# Substitutions in a minibinder against an FeS assembly protein

The starting design is a 67-residue minibinder that rests its second and third helices against a mostly helical site on an FeS assembly protein from Entomoplasmatales.

Target sequence: MFNKADKIQLRQIIMEHYTEPENKGLIKNEKAIIKFQDSPTCSDEINVQLLIENNKIINARFDGNACAISTASTDILSSKLINLTLSEAEEQLVNYYNMIAGNDYNEQILDELIAFWEINKQGNRINCALLGADGFRKILKGEE

Starting binder sequence: DEDDDDLDWDDDFGEALDLMHDYVQEVLRENPNDPDLRRRIIRKFREIFREAGNLAEFRELMRRLLA

This is the structural model for those sequences.
């Protein structure tokens, strides 16, 4: 259970996923879907990747050159999405978007993503926190 | 008991992350075949982020790392 008031813990979560990401590096699989994401306001450029089999996310990866917020949020989200059904993955994303927007959300399913719960106070970093999530959402919805 | 004033550099934390990212990228560019150097620098930044109570302290600790 992550305590939103324990700012040291939340910062450590971000640092660990930025410095030692678990899901960085794309897999070579022609069935995996890749979406390129960039930010017009900074030099962040990543690819996100999902391998989906039988309505379930088998693997979630990303790679690229991005700031710590984009890297950590994408890495944590990648770990959360693995082994979820597509419906469960959408629930993760909806709650993450709600948290970033300052709306009601289910913090229990977000786990380490809670580290970003106050990112909207840093308005210039909202786009960084959503870069990977937007990519995964495009894959789930079949968007270009 | 949601008192969050003890380590109050949340507004500046993003800037500290940017400074670290820029430094790490520069070291990688200058030392492309030394993965041990990257690991050591990142470990040092983890220590700095634990110890610094504000951005000014972070910058001072970072300056000592670069010196």
């Amino acid at each position: 259970m992550f305590n939103k008031a324990d700012k040291i813990q939340l910062r450590q979560i971000i640092m660990e996923h930025y410095t030692e990401p678990e899901n960085k590096g794309l897999i070579k699989n022609e069935k995996a879907i890749i979406k390129f994401q960039d930010s017009p306001t900074c030099s962040d450029e990543i690819n996100v990747q999902l391998l989906i089999e039988n309505n379930k996310i088998i693997n979630a990866r990303f790679d690229g050159n991005a700031c710590a917020i984009s890297t950590a949020s994408t890495d944590i989200l990648s770990s959360k999405l693995i082994n979820l059904t597509l419906s469960e993955a959408e629930e993760q994303l909806v709650n993450y978007y709600n948290m970033i927007a300052g709306n009601d959300y289910n913090e229990q399913i977000l786990d380490e993503l809670i580290a970003f719960w106050e990112i909207n106070k840093q308005g210039n970093r909202i786009n960084c926190a959503l870069l990977g999530a937007d990519g995964f959402r495009k894959i789930l919805k079949g968007e270009e | 008991d949601e008192d969050d004033d003890d380590l109050d550099w949340d507004d500046d934390f993003g800037e500290a992350l940017d400074l670290m990212h820029d430094y790490v990228q520069e070291v990688l560019r200058e030392n492309p075949n030394d993965p041990d150097l990257r690991r050591r620098i990142i470990r040092k930044f983890r220590e700095i982020f634990r110890e610094a109570g504000n951005l000014a302290e972070f910058r001072e600790l970072m300056r000592r790392l670069l010196a």

The binder's Phe13, Leu17, Met20 and Phe49 cover a largely nonpolar patch that includes target Ile14, Met15, Tyr18, Ala68 and Ile69. Around it, binder Asp4, Asp18 and Arg46 form salt bridges with target Lys7, Arg125 and Glu20, respectively.

All structures, and all verdicts on whether binding rises, falls or holds, come from computation rather than measurement. Each trial alters the reference, meaning the best binder so far, which is initially the starting design.

## Trial 1

Problem: What follows from changing phenylalanine 13 to alanine?

Solution: The substitution is predicted to be damaging. The ring in helix 2 lies against target Arg11 and Ile14, and without it the binder has no reliable pose. A methyl group probably cannot fill that space.

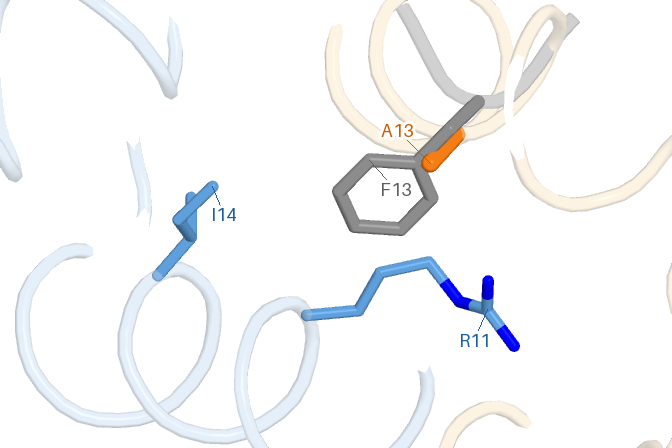
Phenylalanine 13 (gray) to alanine (orange), with target Arg11 and Ile14 in blue. Here and below, any dashes link polar atoms that lie close in one sampled model; the discussion ignores those that don't recur across predictions.

## Trial 2

Problem: How does aspartate 18 to lysine fare?

Solution: Predicted binding is unchanged, and the reference stays. The aspartate pairs with target Arg125, whereas lysine finds no lasting partner. That salt bridge appears dispensable here.

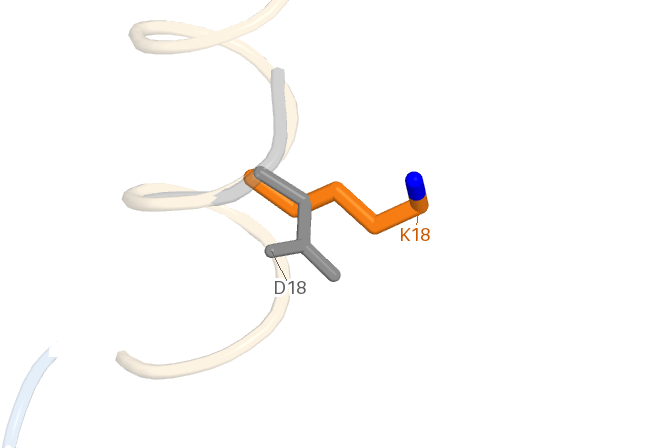
Aspartate 18 to lysine, with the old binder laid onto the new pose and no target residue near enough to draw.

## Trial 3

Problem: What does arginine 50 to phenylalanine do?

Solution: It is predicted to be neutral and is not kept. In helix 3, the arginine only grazes target Gln12, while the ring settles against Gln12 and Met15. Binder His21 also gains a hydrogen bond to the backbone of target Ala66, yet these additions bring no clear benefit.

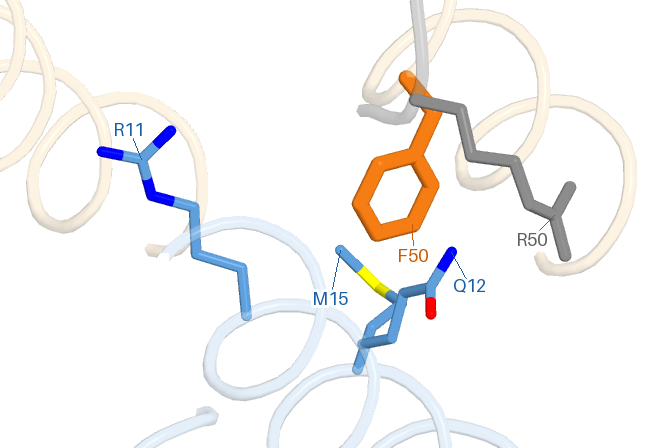
Arginine 50 to phenylalanine, beside target Arg11, Gln12 and Met15.

## Trial 4

Problem: What happens with leucine 7 to proline and phenylalanine 49 to histidine together?

Solution: The pair is predicted to impair binding. Binder Leu7 sits in a loop without steady target contact, while Phe49 rests on target Met15. The variant's placement is uncertain, and this trial cannot separate the two substitutions.

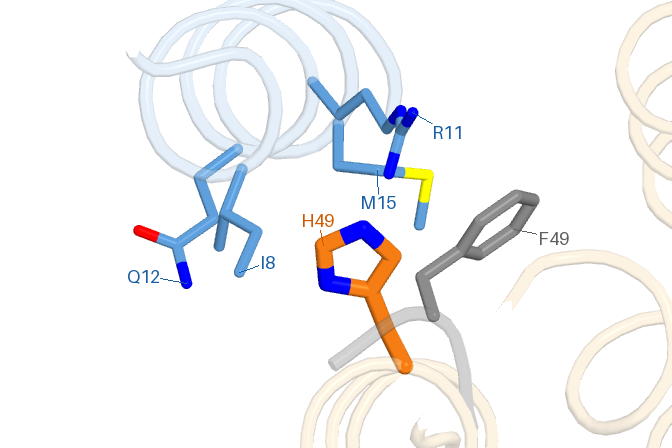
Phenylalanine 49 to histidine, laid onto the earlier pose near target Ile8, Arg11, Gln12 and Met15.

## Trial 5

Problem: What is the effect of glycine 14 to glutamine?

Solution: It is predicted to be tolerated, with some doubt, and is not adopted. The glycine's backbone hydrogen-bonds to target Arg125, but the variant cannot be placed dependably, so whether a side chain fits here remains unclear.

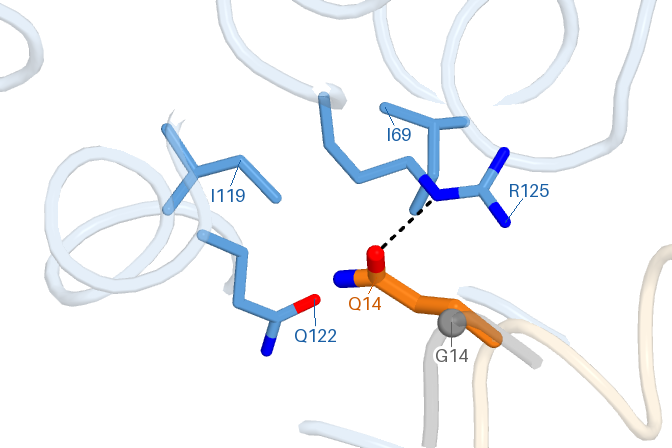
Glycine 14 to glutamine, near target Ile69, Ile119, Gln122 and Arg125.

## Trial 6

Problem: How does phenylalanine 49 to histidine fare alone?

Solution: Predicted binding is reduced. The pose again becomes uncertain, so the proline of trial 4 is not needed for a loss. Histidine's smaller, more polar ring is probably a poorer partner for the greasy side chain of target Met15.

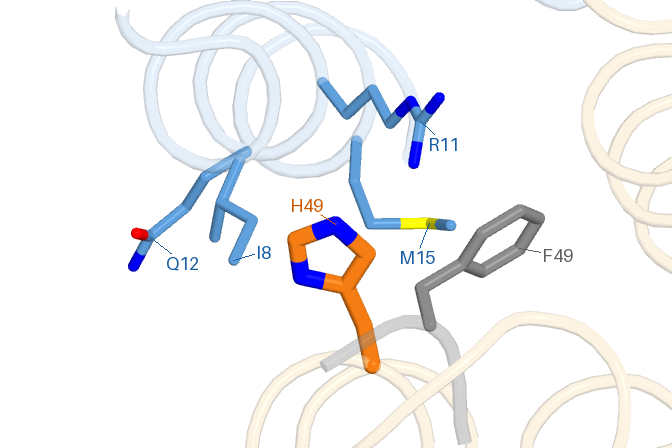
Phenylalanine 49 to histidine, near target Ile8, Arg11, Gln12 and Met15.

## Trial 7

Problem: What comes of aspartate 12 to asparagine?

Solution: This is predicted to be beneficial, and the variant becomes the reference. Neither residue steadily touches the target, although binder Leu17 gains contact with target Ile14. Removing a charge from a very acidic stretch may help helix 2 settle, but the contacts offer no direct explanation.

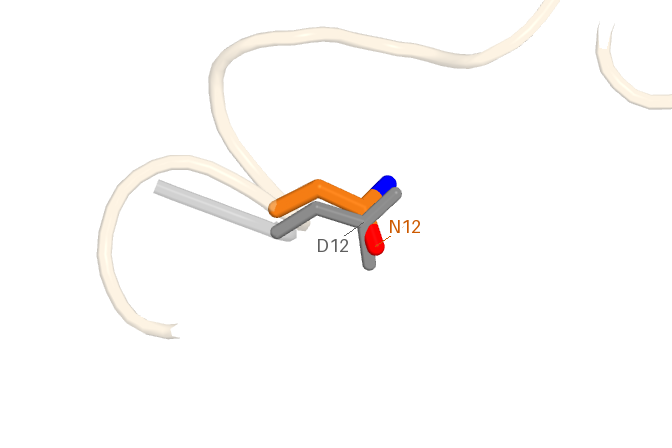
Aspartate 12 to asparagine, with no target residue close enough to draw.

## Trial 8

Problem: What does arginine 50 to alanine do to this reference?

Solution: The substitution is predicted to be neutral and is not carried forward. Neither side chain holds a contact with the target, so there is apparently little to lose. The salt bridge from binder Arg46 to target Glu20 disappears without evident cost.

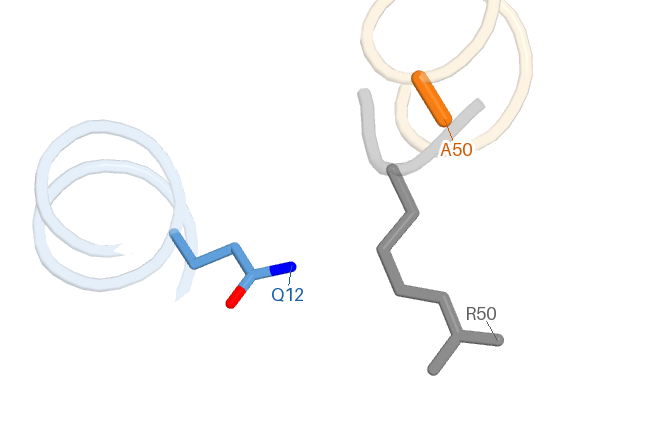
Arginine 50 to alanine, near target Gln12.

## Trial 9

Problem: What results from leucine 17 to alanine?

Solution: It is predicted to diminish binding sharply. The leucine reaches from helix 2 to target Ile14, Ala68 and Ile69, and the variant has no trustworthy pose. In this reference, the binder seems to depend on leucine filling that hydrophobic patch.

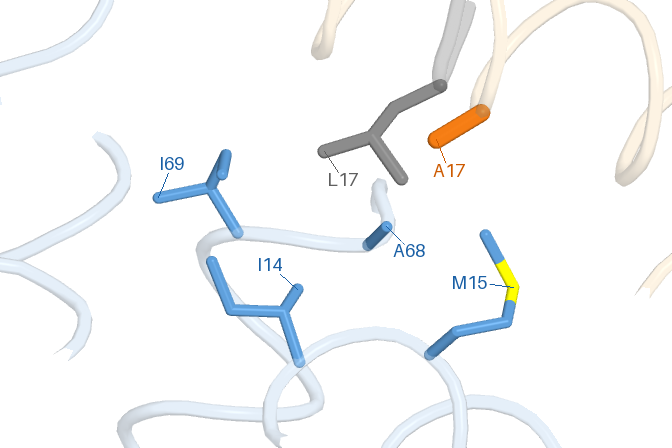
Leucine 17 to alanine, among target Ile14, Met15, Ala68 and Ile69.

## Trial 10

Problem: How do tryptophan 9 to leucine and aspartate 11 to glutamate fare together?

Solution: They are predicted to improve binding greatly, giving a new reference. Leucine keeps the tryptophan's contact with target Arg11. Where aspartate only brushes target Gln122, the longer glutamate lies along target Lys121 and forms a salt bridge with it.

The interface also shifts. Binder Phe13 and Gly14 gain backbone hydrogen bonds with target Gln122, and binder Ile42 reaches target Met15. Meanwhile, Gly14 lets go of target Arg125, and binder Leu17 leaves target Ile14 and Ile69. Neither substitution can be credited alone.

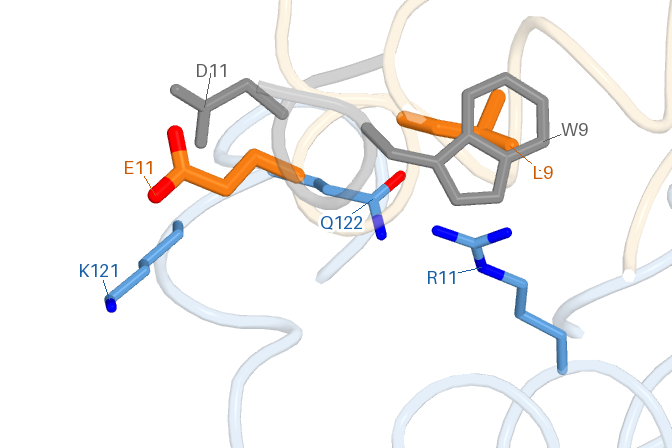
Tryptophan 9 to leucine and aspartate 11 to glutamate, with target Arg11, Lys121 and Gln122.

## Trial 11

Problem: What about glutamate 15 to aspartate with arginine 50 to leucine?

Solution: The combination is predicted to be deleterious. The aspartate gains a salt bridge with target Arg125, but position 50 trades target Ile8, which the arginine now rests against, for Arg11 and Gln12. Binder Phe13 moves from target Arg11 toward Ile69, Ile119 and Gln122, while binder Asp10 loses its backbone hydrogen bond with Gln122 and Ile42 leaves target Met15. This rearrangement may outweigh the new charge pair.

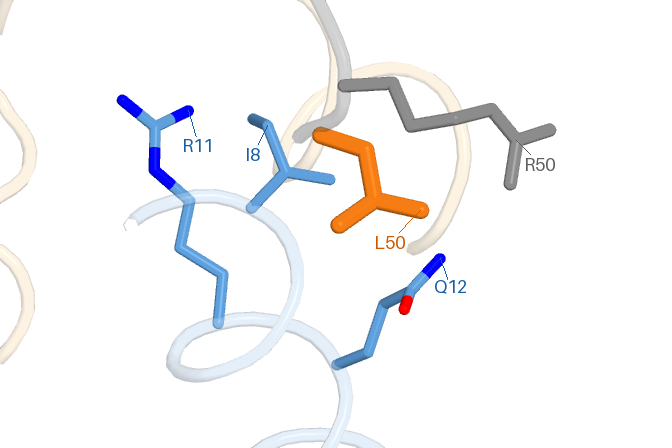
Arginine 50 to leucine, beside target Ile8, Arg11 and Gln12.

## Trial 12

Problem: How does arginine 50 to alanine fare in the present reference?

Solution: Predicted binding is greatly reduced. Alanine cannot reach target Ile8. Binder Leu17 regains target Ile14, but binder Phe13 loses its backbone hydrogen bond with target Gln122, and Ile42 slips off target Met15. Unlike in trial 8, the arginine has a contact to lose, which may explain the difference.

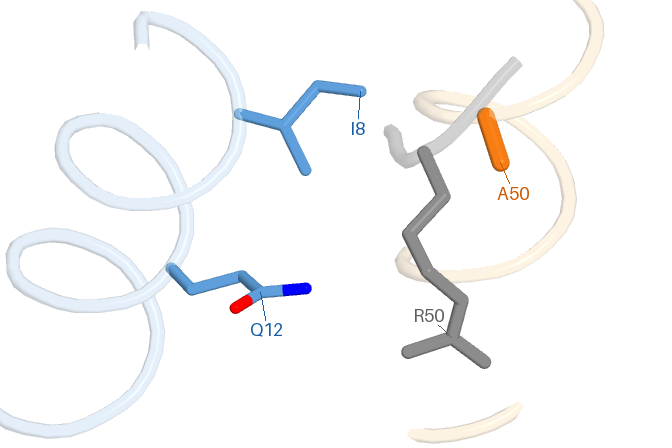
Arginine 50 to alanine, near target Ile8 and Gln12.

## Trial 13

Problem: What does glutamate 15 to aspartate do by itself?

Solution: It is predicted to be advantageous and joins the reference. The glutamate in helix 2 scarcely meets target Arg125, whereas the shorter aspartate forms a salt bridge, probably because its charge is better placed. This points to the leucine at position 50 as the liability in trial 11.

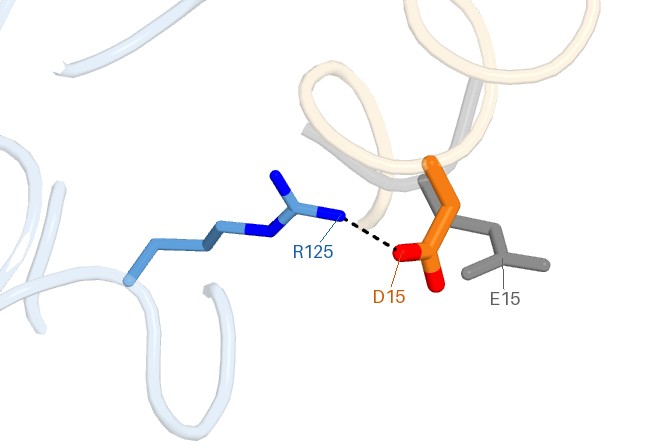
Glutamate 15 to aspartate, with target Arg125.

## Trial 14

Problem: What does leucine 17 to alanine do at this stage?

Solution: It is predicted to be tolerated, and the reference stands. The leucine now contacts target Met15 and Ala68, while alanine only skims Tyr18 and Ala68. Binder Phe13 picks up target Met15, and binder Arg46 exchanges that residue for a hydrogen bond to target Thr19. The contacts gained since trial 9 may leave the interface less reliant on leucine.

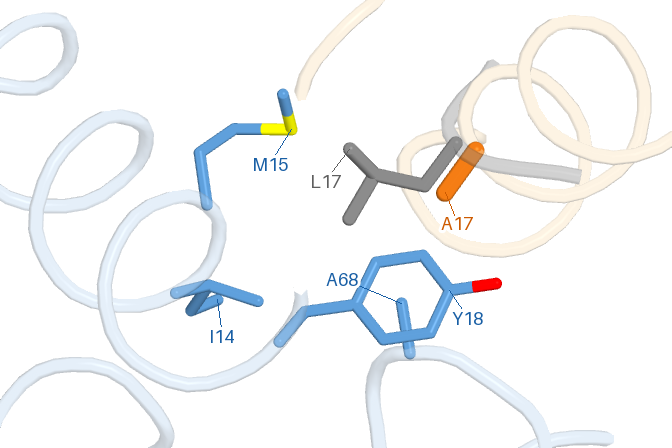
Leucine 17 to alanine, among target Ile14, Met15, Tyr18 and Ala68.

## Trial 15

Problem: What follows from leucine 9 to methionine with arginine 50 to alanine?

Solution: Together they are predicted to be severely damaging. Methionine preserves the contact with target Arg11, but alanine hardly reaches target Ile8. Trial 12 makes the alanine the likelier cause, though methionine's share is unknown.

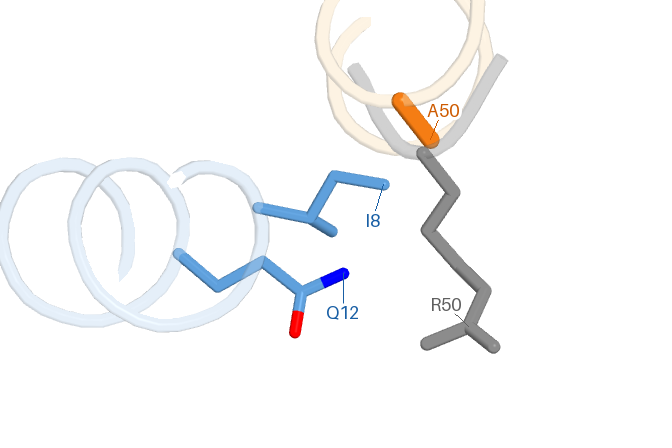
Arginine 50 to alanine in the double variant, near target Ile8 and Gln12.

## Trial 16

Problem: What happens with arginine 50 to alanine alone in this reference?

Solution: The substitution is predicted to impair binding greatly, so methionine is not required for such a drop. The contact with target Ile8 vanishes, suggesting that arginine's long carbon chain supports this end of helix 3.

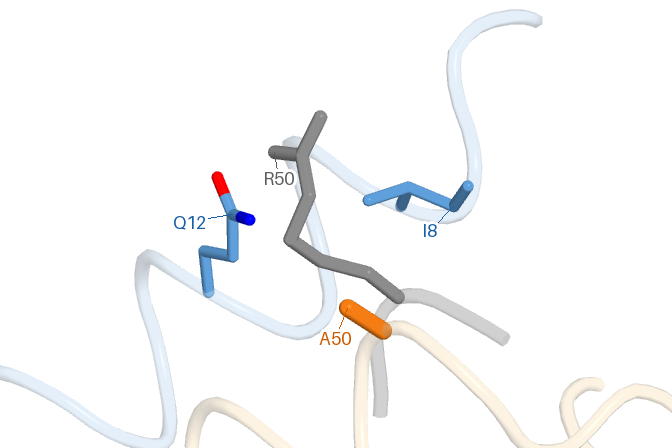
Arginine 50 to alanine alone, near target Ile8 and Gln12.

## Trial 17

Problem: How do phenylalanine 13 to tyrosine and alanine 52 to glutamate fare?

Solution: Predicted binding is much reduced. In the reference, binder Phe13 nestles against target Arg11 and Ile14 and shares a backbone hydrogen bond with Gln122, while the loop residue Ala52 shares one with target Arg11. The variant has no convincing pose. The added hydroxyl may suit the nonpolar patch poorly, or glutamate may disturb the loop.

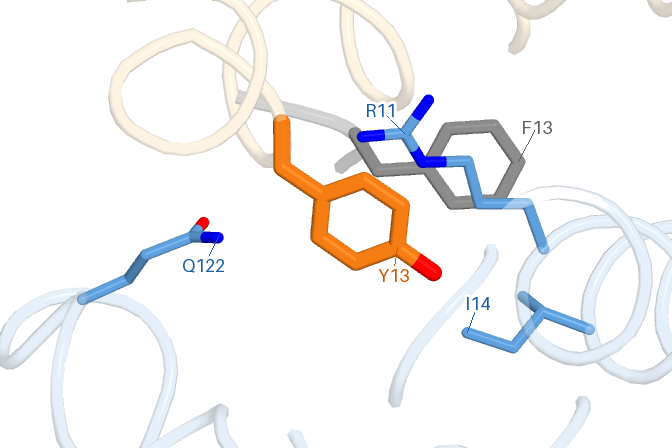
Phenylalanine 13 to tyrosine, near target Arg11, Ile14 and Gln122.

## Trial 18

Problem: What comes of glutamate 11 to arginine with phenylalanine 45 to histidine?

Solution: The pair is predicted to be strongly deleterious. Position 11 still lies along target Lys121, but now brings positive charges together. Position 45 in helix 3 only grazes target Met15 either way. Repulsion is a plausible cause, although histidine could also unsettle the binder's fold.

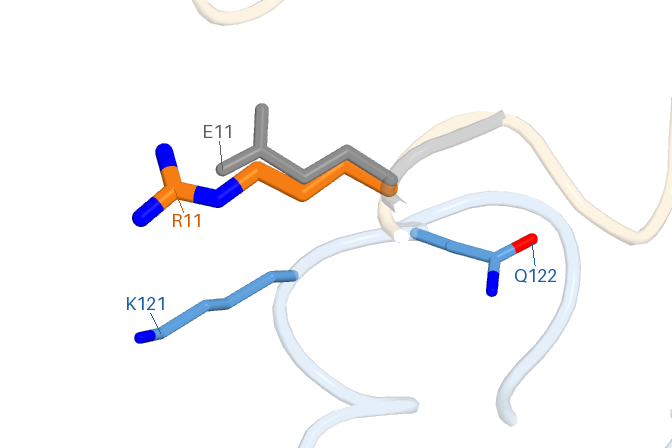
Glutamate 11 to arginine, beside target Lys121 and Gln122.

## What this target wants

The best design is that of trial 13, predicted to bind far better than the start through a confidently modelled interface. It carries tryptophan 9 to leucine, aspartate 11 to glutamate, aspartate 12 to asparagine and glutamate 15 to aspartate.

Final binder sequence: DEDDDDLDLDENFGDALDLMHDYVQEVLRENPNDPDLRRRIIRKFREIFREAGNLAEFRELMRRLLA

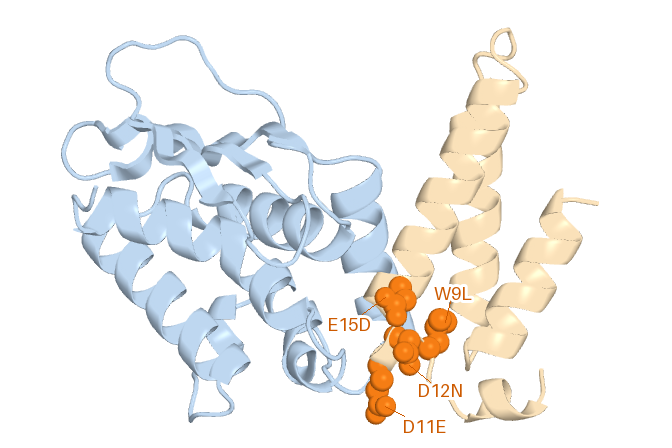
The final complex, with the target pale blue, the binder pale orange and the changed side chains as orange spheres.

The predictions favor a hydrophobic center, with binder Phe13 against target Arg11 and Ile14, and binder Phe49 against target Met15. Binder Met20 and Ile42 add to that cover, though neither is tested. Leucine at position 17 matters early but appears replaceable later.

At the rim, they favor acidic side chains facing the target's positive charges: binder Asp15 at Arg125 and, less cleanly isolated, binder Glu11 at Lys121. Backbone hydrogen bonds with target Gln122 and Arg11 accompany this arrangement. Neutral asparagine is preferred to aspartate at binder position 12, and position 50 is best left as arginine once it reaches target Ile8.

The predictions argue against alanine at binder position 13, histidine at 49 and, in the final pose, alanine or probably leucine at 50. Tyrosine at 13 and a positive charge at 11 are also suspect, although each is tried only alongside another substitution.